User: The target is thioredoxin from Eubacteriales: MIEEIKNSEEFENEIKSNAIVFADFYATWCMPCKMMSGIIDEIAKEHQEVKFIKIDVDQNTELAIKYNVMSIPTMIIFKNGNTSKTFIGVTDKSEIIAEF
The starting antibody Fv, with heavy (HC) and light (LC) chains each numbered sequentially: VH: QVQLVQSGAEVRKPGASVTVSCKTSGYTFLFGFDVWVRQAPGQGLEWMGVIFPGSGTSYFAQKFKGRVTLTRDTSTSTVFMELSSLRSDDTAIYYCARQVLLLPGAEEGGERFFWGQGTLVTVSS VL: DIVMTQSPLSLPVTPGEAASISCRSSQSLEDEYGDDSLDWYLQKPGQSPQLLIYLNSKPYTGVPHRFSGSGSGTEFTLKISRVEAEDVGVYYCMQSSTTLTFGQGTKVEIK

Co-folded model of the target and the binder:
């Protein structure tokens, strides 16, 4: 359901190819990221019109820099290739859904 | 350089409340998250809860639900831990710790916790 | 809550000896990313805790190579290949799945 992004080319392809993209920037050592992952899984089951991707910031430092990801988890909604909304930290499901 | 500076030692009677502050500098306050841990004399470390300064959202260990409150003041870059209905076994050193994502570069992946100096809270009659 | 159980609780060592500390969790610590959410901390006397090993086996920046972590699932070990005087203190394992839980601590001291 949630696709792991391996590099910048894959990331850019997903943003270009989908009307709405929800990107989860995380790290494997981050406990709050694990809290958020459960919420994201629920949302993804209910909103198949949105492409959900996840990005390990330790493996994708160039992407983290490009999108100014300074804290984790950071989630970014892209609409038609453009940044629409950024969430920093564990965020309620209803707040996220409101921005689709 | 990230620094966490905690408020000074406190003495309280059973049944009272105490608030410990933790001021952050050297990193953007809204980024990262803060955990609170305590250590009773001669005992191990015990997690109390976590707060996300960006959203103000907090989560607590089950043992402390209903007695601990975590809040923040973004204008002073400070997190506050309040523990209510104090008991003598709440005597402990209370630590705040902040996890941050350091800017990408030479650092390997992993946890990046910075710890406050600790605040002794003594609960005695 | 996940219970973390350390052994031994007290570990007197002679400098230059190896030391081994065990940590057991009440349930698997393997996370959704395939890593074990298990960290090791050292609290030297009078100091705040400091991170040694994260995700079971990854050394934190600047940690000497004599420290290593191993194990999986519910059983984990911290090894110190040659204990030095500066290694005295209390060692804690900590799980970091969706909550945080510390083991009881292992006091390492020079005998």

Reply: Every structure and binding effect here is a computational prediction, with no experimental measurement behind it.

User: Would LC p.Ser37Thr with LC p.Ser97Tyr disrupt binding to the target?

Reply: No, predicted binding looks undisturbed, and the starting design remains the incumbent. In CDR-L1, threonine loses the serine's hydrogen bond to target Lys34, while the new CDR-L3 tyrosine only grazes that lysine. LC Glu32 gains a salt bridge to target Lys54, which may compensate.

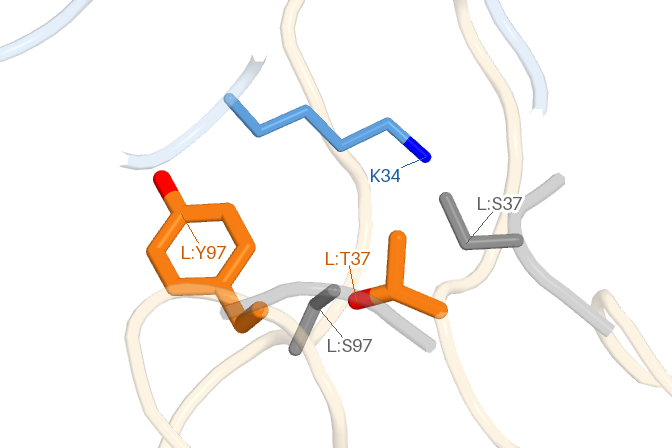
LC p.Ser37Thr and LC p.Ser97Tyr by target Lys34, with old side chains gray, new ones orange and target residues blue. Only one of the repeated predictions is pictured each time, with dashes for its possible hydrogen bonds; the discussion ignores those that don't recur across predictions.

User: Do HC p.Phe52Leu and LC p.Tyr33Phe bring about stronger binding than the incumbent's?

Reply: No, predicted binding weakens, and the mutant has no reliable pose. HC Phe52 in CDR-H2 normally rests on target Pro32 and Val90, and LC Tyr33 in CDR-L1 on target Tyr26, Thr28 and Lys34. One mutation removes a flat ring and the other a hydroxyl; either could be responsible.

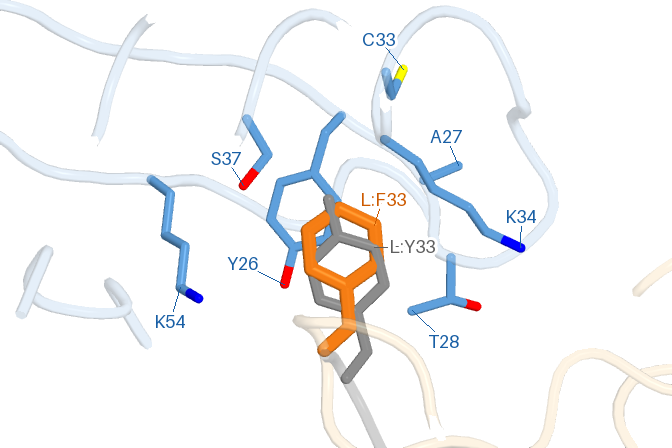
LC p.Tyr33Phe beside target Tyr26, Thr28 and Lys34.

User: Evaluate HC p.Phe31Asp, LC p.Glu32His and LC p.Thr98Leu together: better binder, worse binder, or equivalent?

Reply: Equivalent in the prediction, though the pose shifts. Aspartate in CDR-H1 gives up the phenylalanine's packing on target Met70, Ser71 and Ile88. In CDR-L1, histidine removes a like-charge clash with target Asp41 and hydrogen bonds to it and to Asp24, perhaps offsetting the loss. The CDR-L3 leucine makes only faint contact.

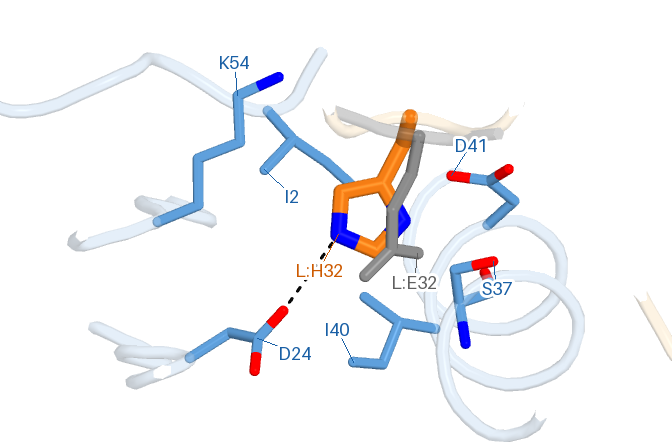
LC p.Glu32His near target Asp24, Ser37 and Asp41, with the old binder laid onto the new pose.

User: Do HC p.Ser55Tyr and LC p.Thr98Trp make this binder stickier?

Reply: No, it is expected to be about equally sticky. Tryptophan in CDR-L3 settles against target Met35, which threonine only brushed, but the CDR-H2 tyrosine stays at the fringe of target Ile88 and Val90. CDR-H3 gains contacts while HC Phe31 loses target Met70, and the extra bulk brings no net benefit.

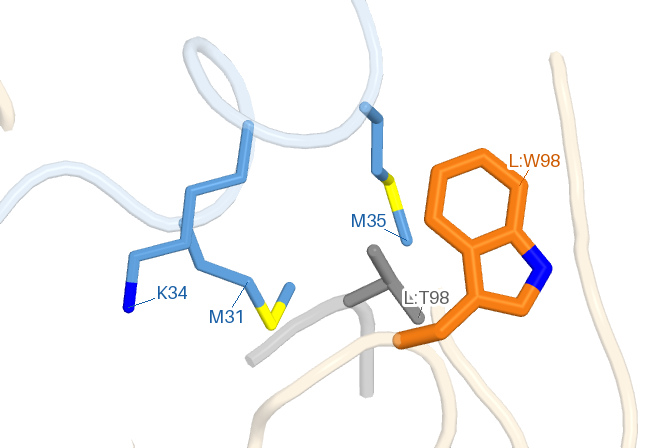
LC p.Thr98Trp with target Met31, Lys34 and Met35.

User: Would HC p.Tyr27His, HC p.Phe52Arg and HC p.Gly110Tyr disrupt binding?

Reply: Yes, binding is predicted to suffer, and no dependable pose emerges. HC Tyr27 in CDR-H1 has no stable target contact, and HC Gly110 in CDR-H3 only skims target Trp29. Arginine at HC 52 is a plausible culprit, since it brings charge to nonpolar target Pro32 and Val90, but it is not tested alone.

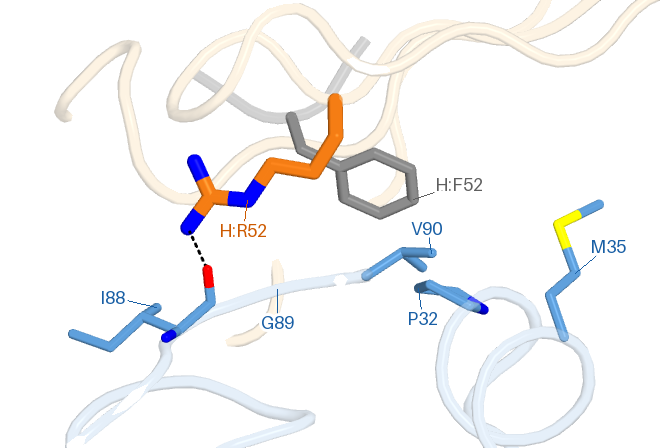
HC p.Phe52Arg by target Pro32, Met35 and Val90.

User: Does HC p.Leu30Thr plus HC p.Phe31Met bring about stronger binding?

Reply: No; computed binding matches the incumbent's. Within CDR-H1, methionine keeps the packing on target Met70 and Ser71 but lets go of Ile88, which the new threonine just reaches. A flexible hydrophobic side chain seems an adequate substitute for the ring.

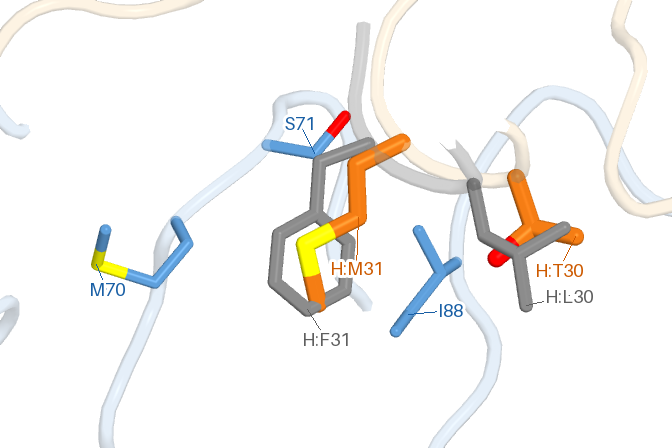
HC p.Leu30Thr and HC p.Phe31Met near target Met70, Ser71 and Ile88.

User: Evaluate HC p.Phe31Tyr with LC p.Ser97Asp: better, worse, or equivalent?

Reply: A better binder by prediction, so it becomes the incumbent with both mutations. Tyrosine keeps the CDR-H1 ring against target Met70, Ser71 and Ile88, and HC Leu101 gains packing on target Trp29. The CDR-L3 aspartate may be attracted to target Lys34, but it forms no salt bridge. These small changes do not fully explain the gain.

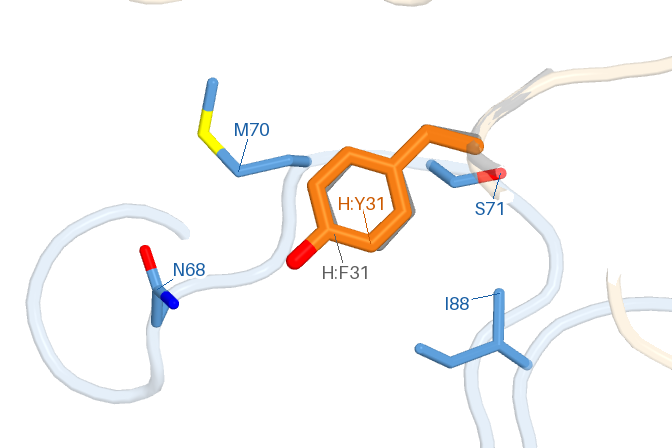
HC p.Phe31Tyr among target Asn68, Met70, Ser71 and Ile88.

User: Do HC p.Phe52Met and LC p.Tyr33Val make the binder stickier?

Reply: No, it is predicted to be far less sticky, with no trustworthy pose. Both the ring on target Pro32 and Val90 and the ring on target Tyr26, Thr28 and Lys34 are gone. Methionine may fit less snugly and short valine may not reach, but their effects cannot be separated.

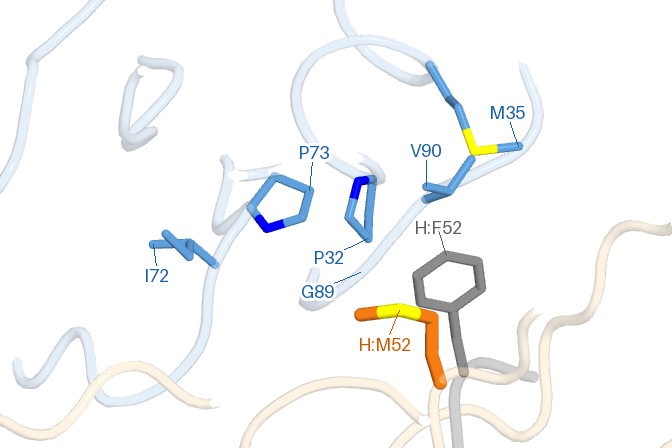
HC p.Phe52Met near target Pro32, Met35 and Val90.

User: Would HC p.Tyr31Asp with LC p.Leu100Arg disrupt binding?

Reply: Yes, severely in the prediction, and the pose becomes uncertain. Charges replace the tyrosine lying on target Met70, Ser71 and Ile88 and the CDR-L3 leucine lying on target Met31. Aspartate at HC 31 was tolerated earlier, which casts suspicion on arginine beside the nonpolar methionine, although that earlier mutant had other mutations and a shifted pose.

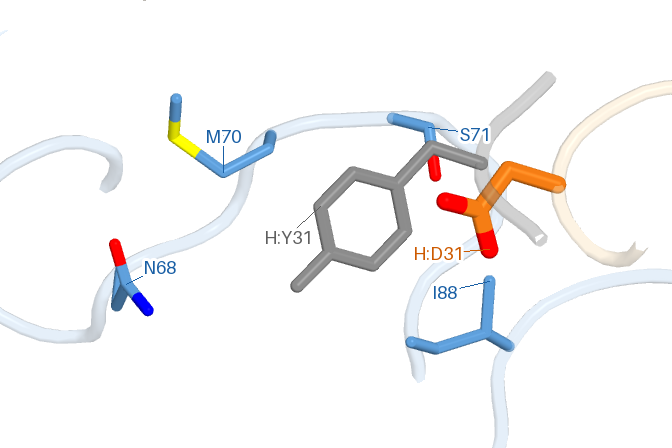
HC p.Tyr31Asp by target Met70, Ser71 and Ile88.

User: Do HC p.Gly32Tyr and LC p.Tyr33Gln bring about stronger binding?

Reply: No, modelled binding weakens sharply, and the mutant cannot be placed reliably. The backbone of HC Gly32 in CDR-H1 hydrogen bonds to target Ser71, a close approach that may leave no room for tyrosine. Glutamine also removes the CDR-L1 ring from target Tyr26, Thr28 and Lys34, so the cause is unresolved.

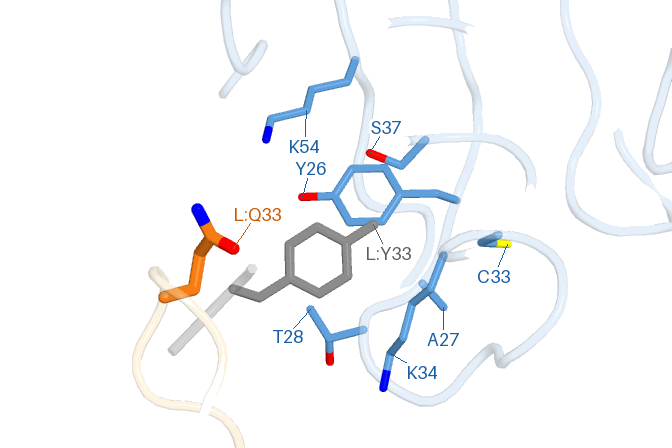
LC p.Tyr33Gln near target Tyr26, Thr28 and Lys34, with the mutant laid onto the earlier design's pose.

User: Evaluate HC p.Gly110Arg with LC p.Thr98Ile: better, worse, or equivalent?

Reply: Equivalent, as computed. Arginine extends from CDR-H3 to lie against target Trp29, which glycine hardly reached, and forms a salt bridge with target Asp58. Isoleucine, like threonine, only brushes target Met31 and Met35. The arginine contacts look chemically favorable yet yield no overall gain here.

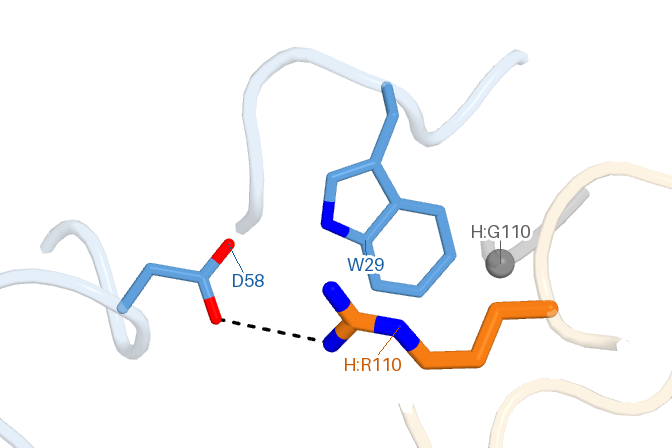
HC p.Gly110Arg with target Trp29 and Asp58, the old binder laid onto the new pose.

User: Do HC p.Leu101Asn and LC p.Glu32Tyr make the binder stickier?

Reply: No, less sticky according to the prediction. The CDR-H3 leucine nestles against target Trp29, Ser71 and Ile72, whereas polar asparagine barely meets them, and the bond from HC Gly32 to target Ser71 disappears. Tyrosine trades the glutamate's hydrogen bond to target Ser37 for packing on Lys54. Lost hydrophobic contact is a likely contributor.

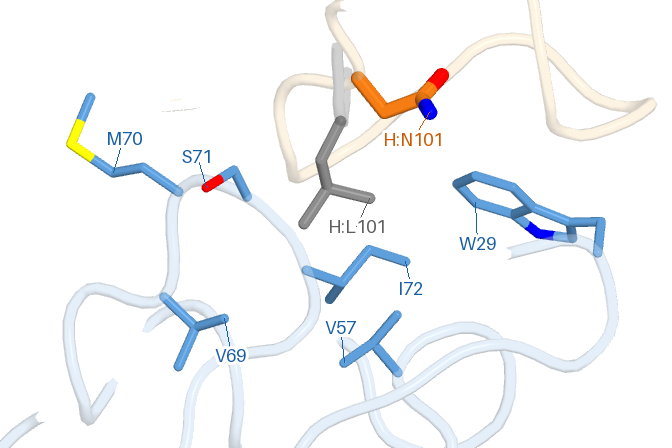
HC p.Leu101Asn among target Trp29, Met70, Ser71 and Ile72.

User: Would HC p.Thr57Ile, LC p.Tyr33Lys and LC p.Leu100Ile disrupt binding?

Reply: No, they enhance predicted binding, and all pass into the new incumbent. Lysine replaces the tyrosine's packing with salt bridges to target Glu4 and Asp56 and hydrogen bonds to Tyr26 and Gln59. Its reach and charge may suit this acidic patch as phenylalanine, valine and glutamine could not, though it is not tested alone.

CDR-L1 also changes partners: LC Asp31 loses target Lys34, LC Glu32 pairs with target Lys54, and LC Asp35 bonds to target Thr28. The CDR-H2 isoleucine only grazes target Val90 and Asp92, while the CDR-L3 isoleucine preserves packing on target Met31.

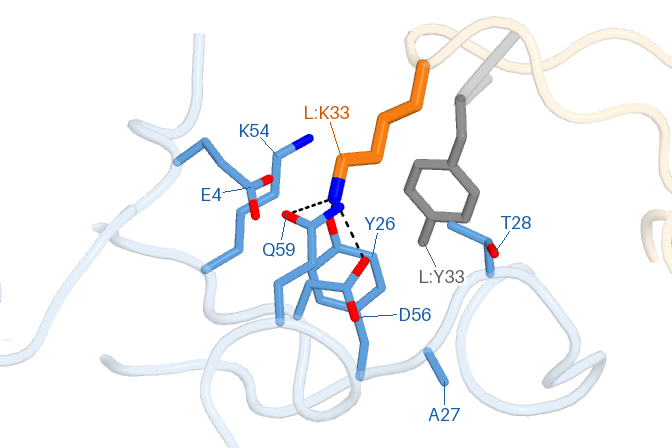
LC p.Tyr33Lys with target Glu4, Tyr26, Asp56 and Gln59.

User: Do HC p.Leu102Gly, HC p.Leu103Asp and LC p.Ser37Glu bring about stronger binding?

Reply: No, binding is expected to weaken. Aspartate in CDR-H3 abandons the leucine's packing on target Val57, Val69 and Met70, and the neighboring glycine may loosen the loop. Glutamate turns a hydrogen bond with target Lys34 into a salt bridge, but LC Asp35 loses target Thr28. The new charge pair apparently cannot repay these losses.

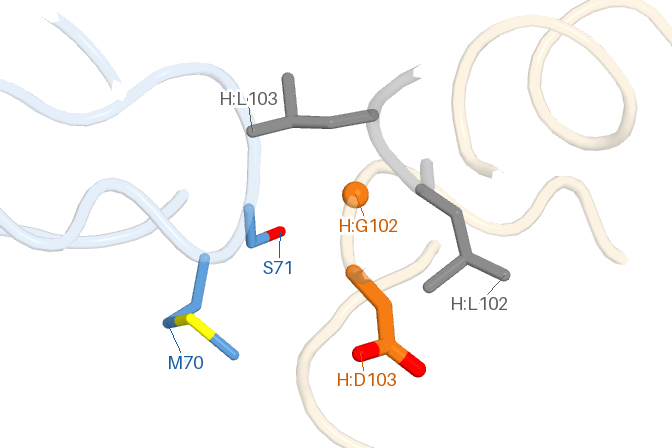
HC p.Leu102Gly and HC p.Leu103Asp by target Met70 and Ser71, with the old binder laid onto the new pose.

User: Evaluate HC p.Gly110Arg, LC p.Leu55Gly and LC p.Ser96Tyr: better, worse, or equivalent?

Reply: A worse binder, as modelled. Arginine again engages target Trp29 and Asp58, and the CDR-L3 tyrosine improves on serine's faint contact, packing on target Met31 and Lys34 and bonding to the Thr28 backbone. However, glycine in CDR-L2 forfeits the leucine's contact with target Thr28 and Trp29. CDR-H2 also loses contacts with target Val90 and Met35, so the losses may outweigh the additions.

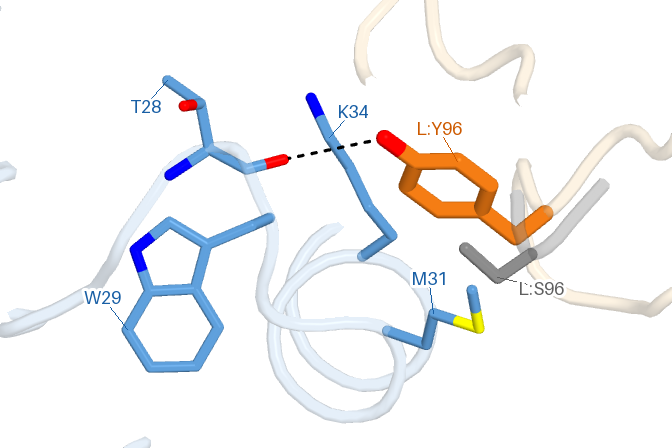
LC p.Ser96Tyr among target Thr28, Trp29, Met31 and Lys34.

User: Do HC p.Glu111Arg, LC p.Ser37Thr and LC p.Leu55Val make the binder stickier?

Reply: No, predicted stickiness is about equal. The CDR-H3 arginine keeps the glutamate's packing on target Trp29 and adds a salt bridge to Asp58, while threonine retains the hydrogen bond to target Lys34. Shorter valine slips off target Thr28 and scarcely reaches Trp29. Gains and losses seem to cancel.

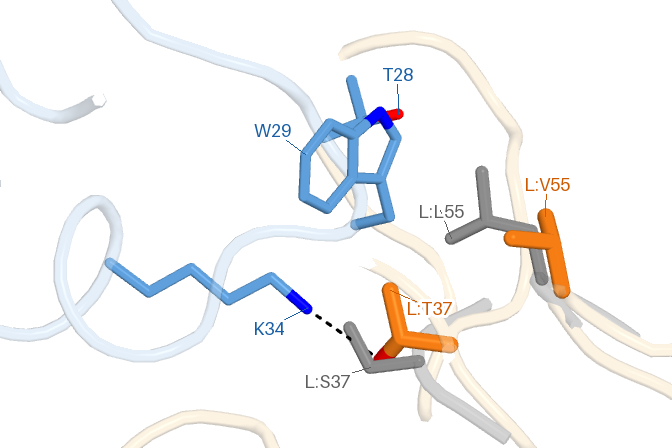
LC p.Ser37Thr and LC p.Leu55Val near target Thr28, Trp29 and Lys34.

User: Would HC p.Phe33Tyr with HC p.Gly110Arg disrupt binding?

Reply: No, computed binding improves, and this mutant becomes the incumbent. The CDR-H1 tyrosine keeps phenylalanine's packing on target Met31 and Pro32, and arginine lies on target Trp29, now without the Asp58 salt bridge. HC Leu101 and HC Leu103 gain backbone hydrogen bonds to target Ser71 and Met70, respectively. A better-seated CDR-H3 may help, but similar bonds in the previous mutant brought no gain, and this arginine has not helped in other combinations.

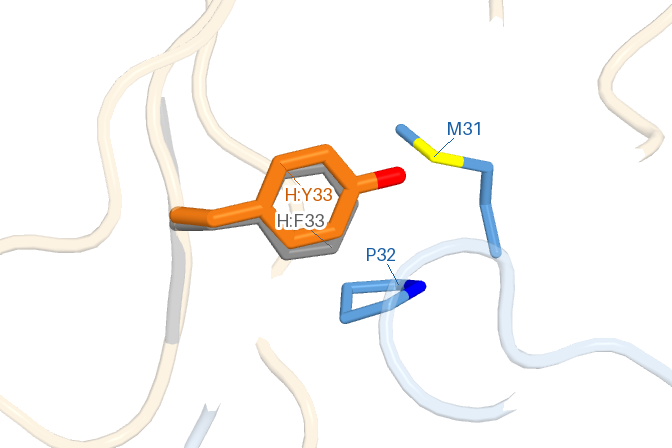
HC p.Phe33Tyr against target Met31 and Pro32.

User: Do HC p.Ser55Leu and LC p.Glu32Ile bring about stronger binding?

Reply: No, predicted binding weakens. Leucine packs on target Thr91 but cannot make the serine's hydrogen bond to the Val90 backbone. Isoleucine relieves repulsion from target Glu4 but sacrifices the salt bridge to Lys54, and HC Leu103 loses packing on target Met70. The polar interactions seem worth more than their greasy replacements.

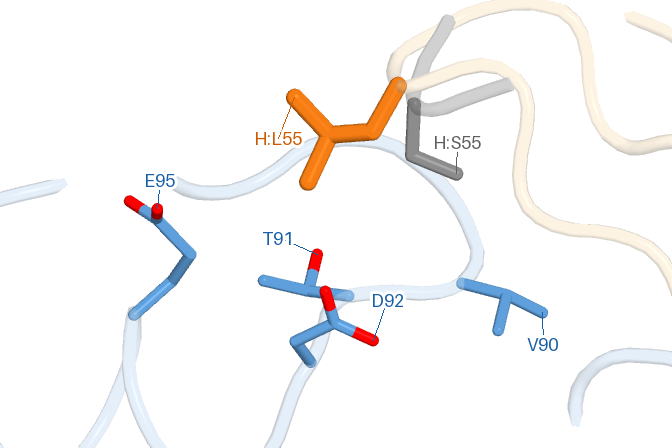
HC p.Ser55Leu by target Val90, Thr91 and Asp92.

User: Which design is best overall, and what does this target want from a binder?

Reply: The best carries HC p.Phe31Tyr, p.Phe33Tyr, p.Thr57Ile and p.Gly110Arg, with LC p.Tyr33Lys, p.Ser97Asp and p.Leu100Ile. It is predicted to bind far better than the start, with moderate confidence in its interface.

Its sequence is: VH: QVQLVQSGAEVRKPGASVTVSCKTSGYTFLYGYDVWVRQAPGQGLEWMGVIFPGSGISYFAQKFKGRVTLTRDTSTSTVFMELSSLRSDDTAIYYCARQVLLLPGAEEGRERFFWGQGTLVTVSS VL: DIVMTQSPLSLPVTPGEAASISCRSSQSLEDEKGDDSLDWYLQKPGQSPQLLIYLNSKPYTGVPHRFSGSGSGTEFTLKISRVEAEDVGVYYCMQSDTTITFGQGTKVEIK

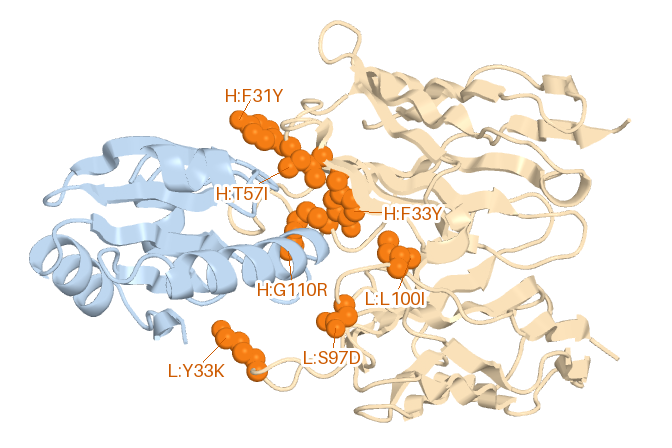
The final complex, with the target pale blue, the binder pale orange and side chains that differ from the start as orange spheres.

The predictions favor a hydrophobic center: leucines at HC 101 and 103 over target Trp29, Val57 and Val69 to Ile72, secured by backbone hydrogen bonds. Around it they favor tyrosine at HC 31 on target Ser71 and Ile88, tyrosine at HC 33 on Met31 and Pro32, and phenylalanine at HC 52 on Pro32, Met35 and Val90. Aliphatic side chains suit LC 55 by target Trp29 and LC 100 by target Met31, and arginine at HC 110 can also cover Trp29.

At the rim they favor matched polar groups: lysine at LC 33 for target Glu4 and Asp56, glutamate at LC 32 for target Lys54, and serine at HC 55 for the target's Val90 backbone.

They argue against replacing HC Phe52, enlarging HC Gly32, stripping LC 55 to glycine, or putting polar or charged side chains at HC 101, HC 103 or LC 100. Because every mutant combines mutations, these preferences remain inferences.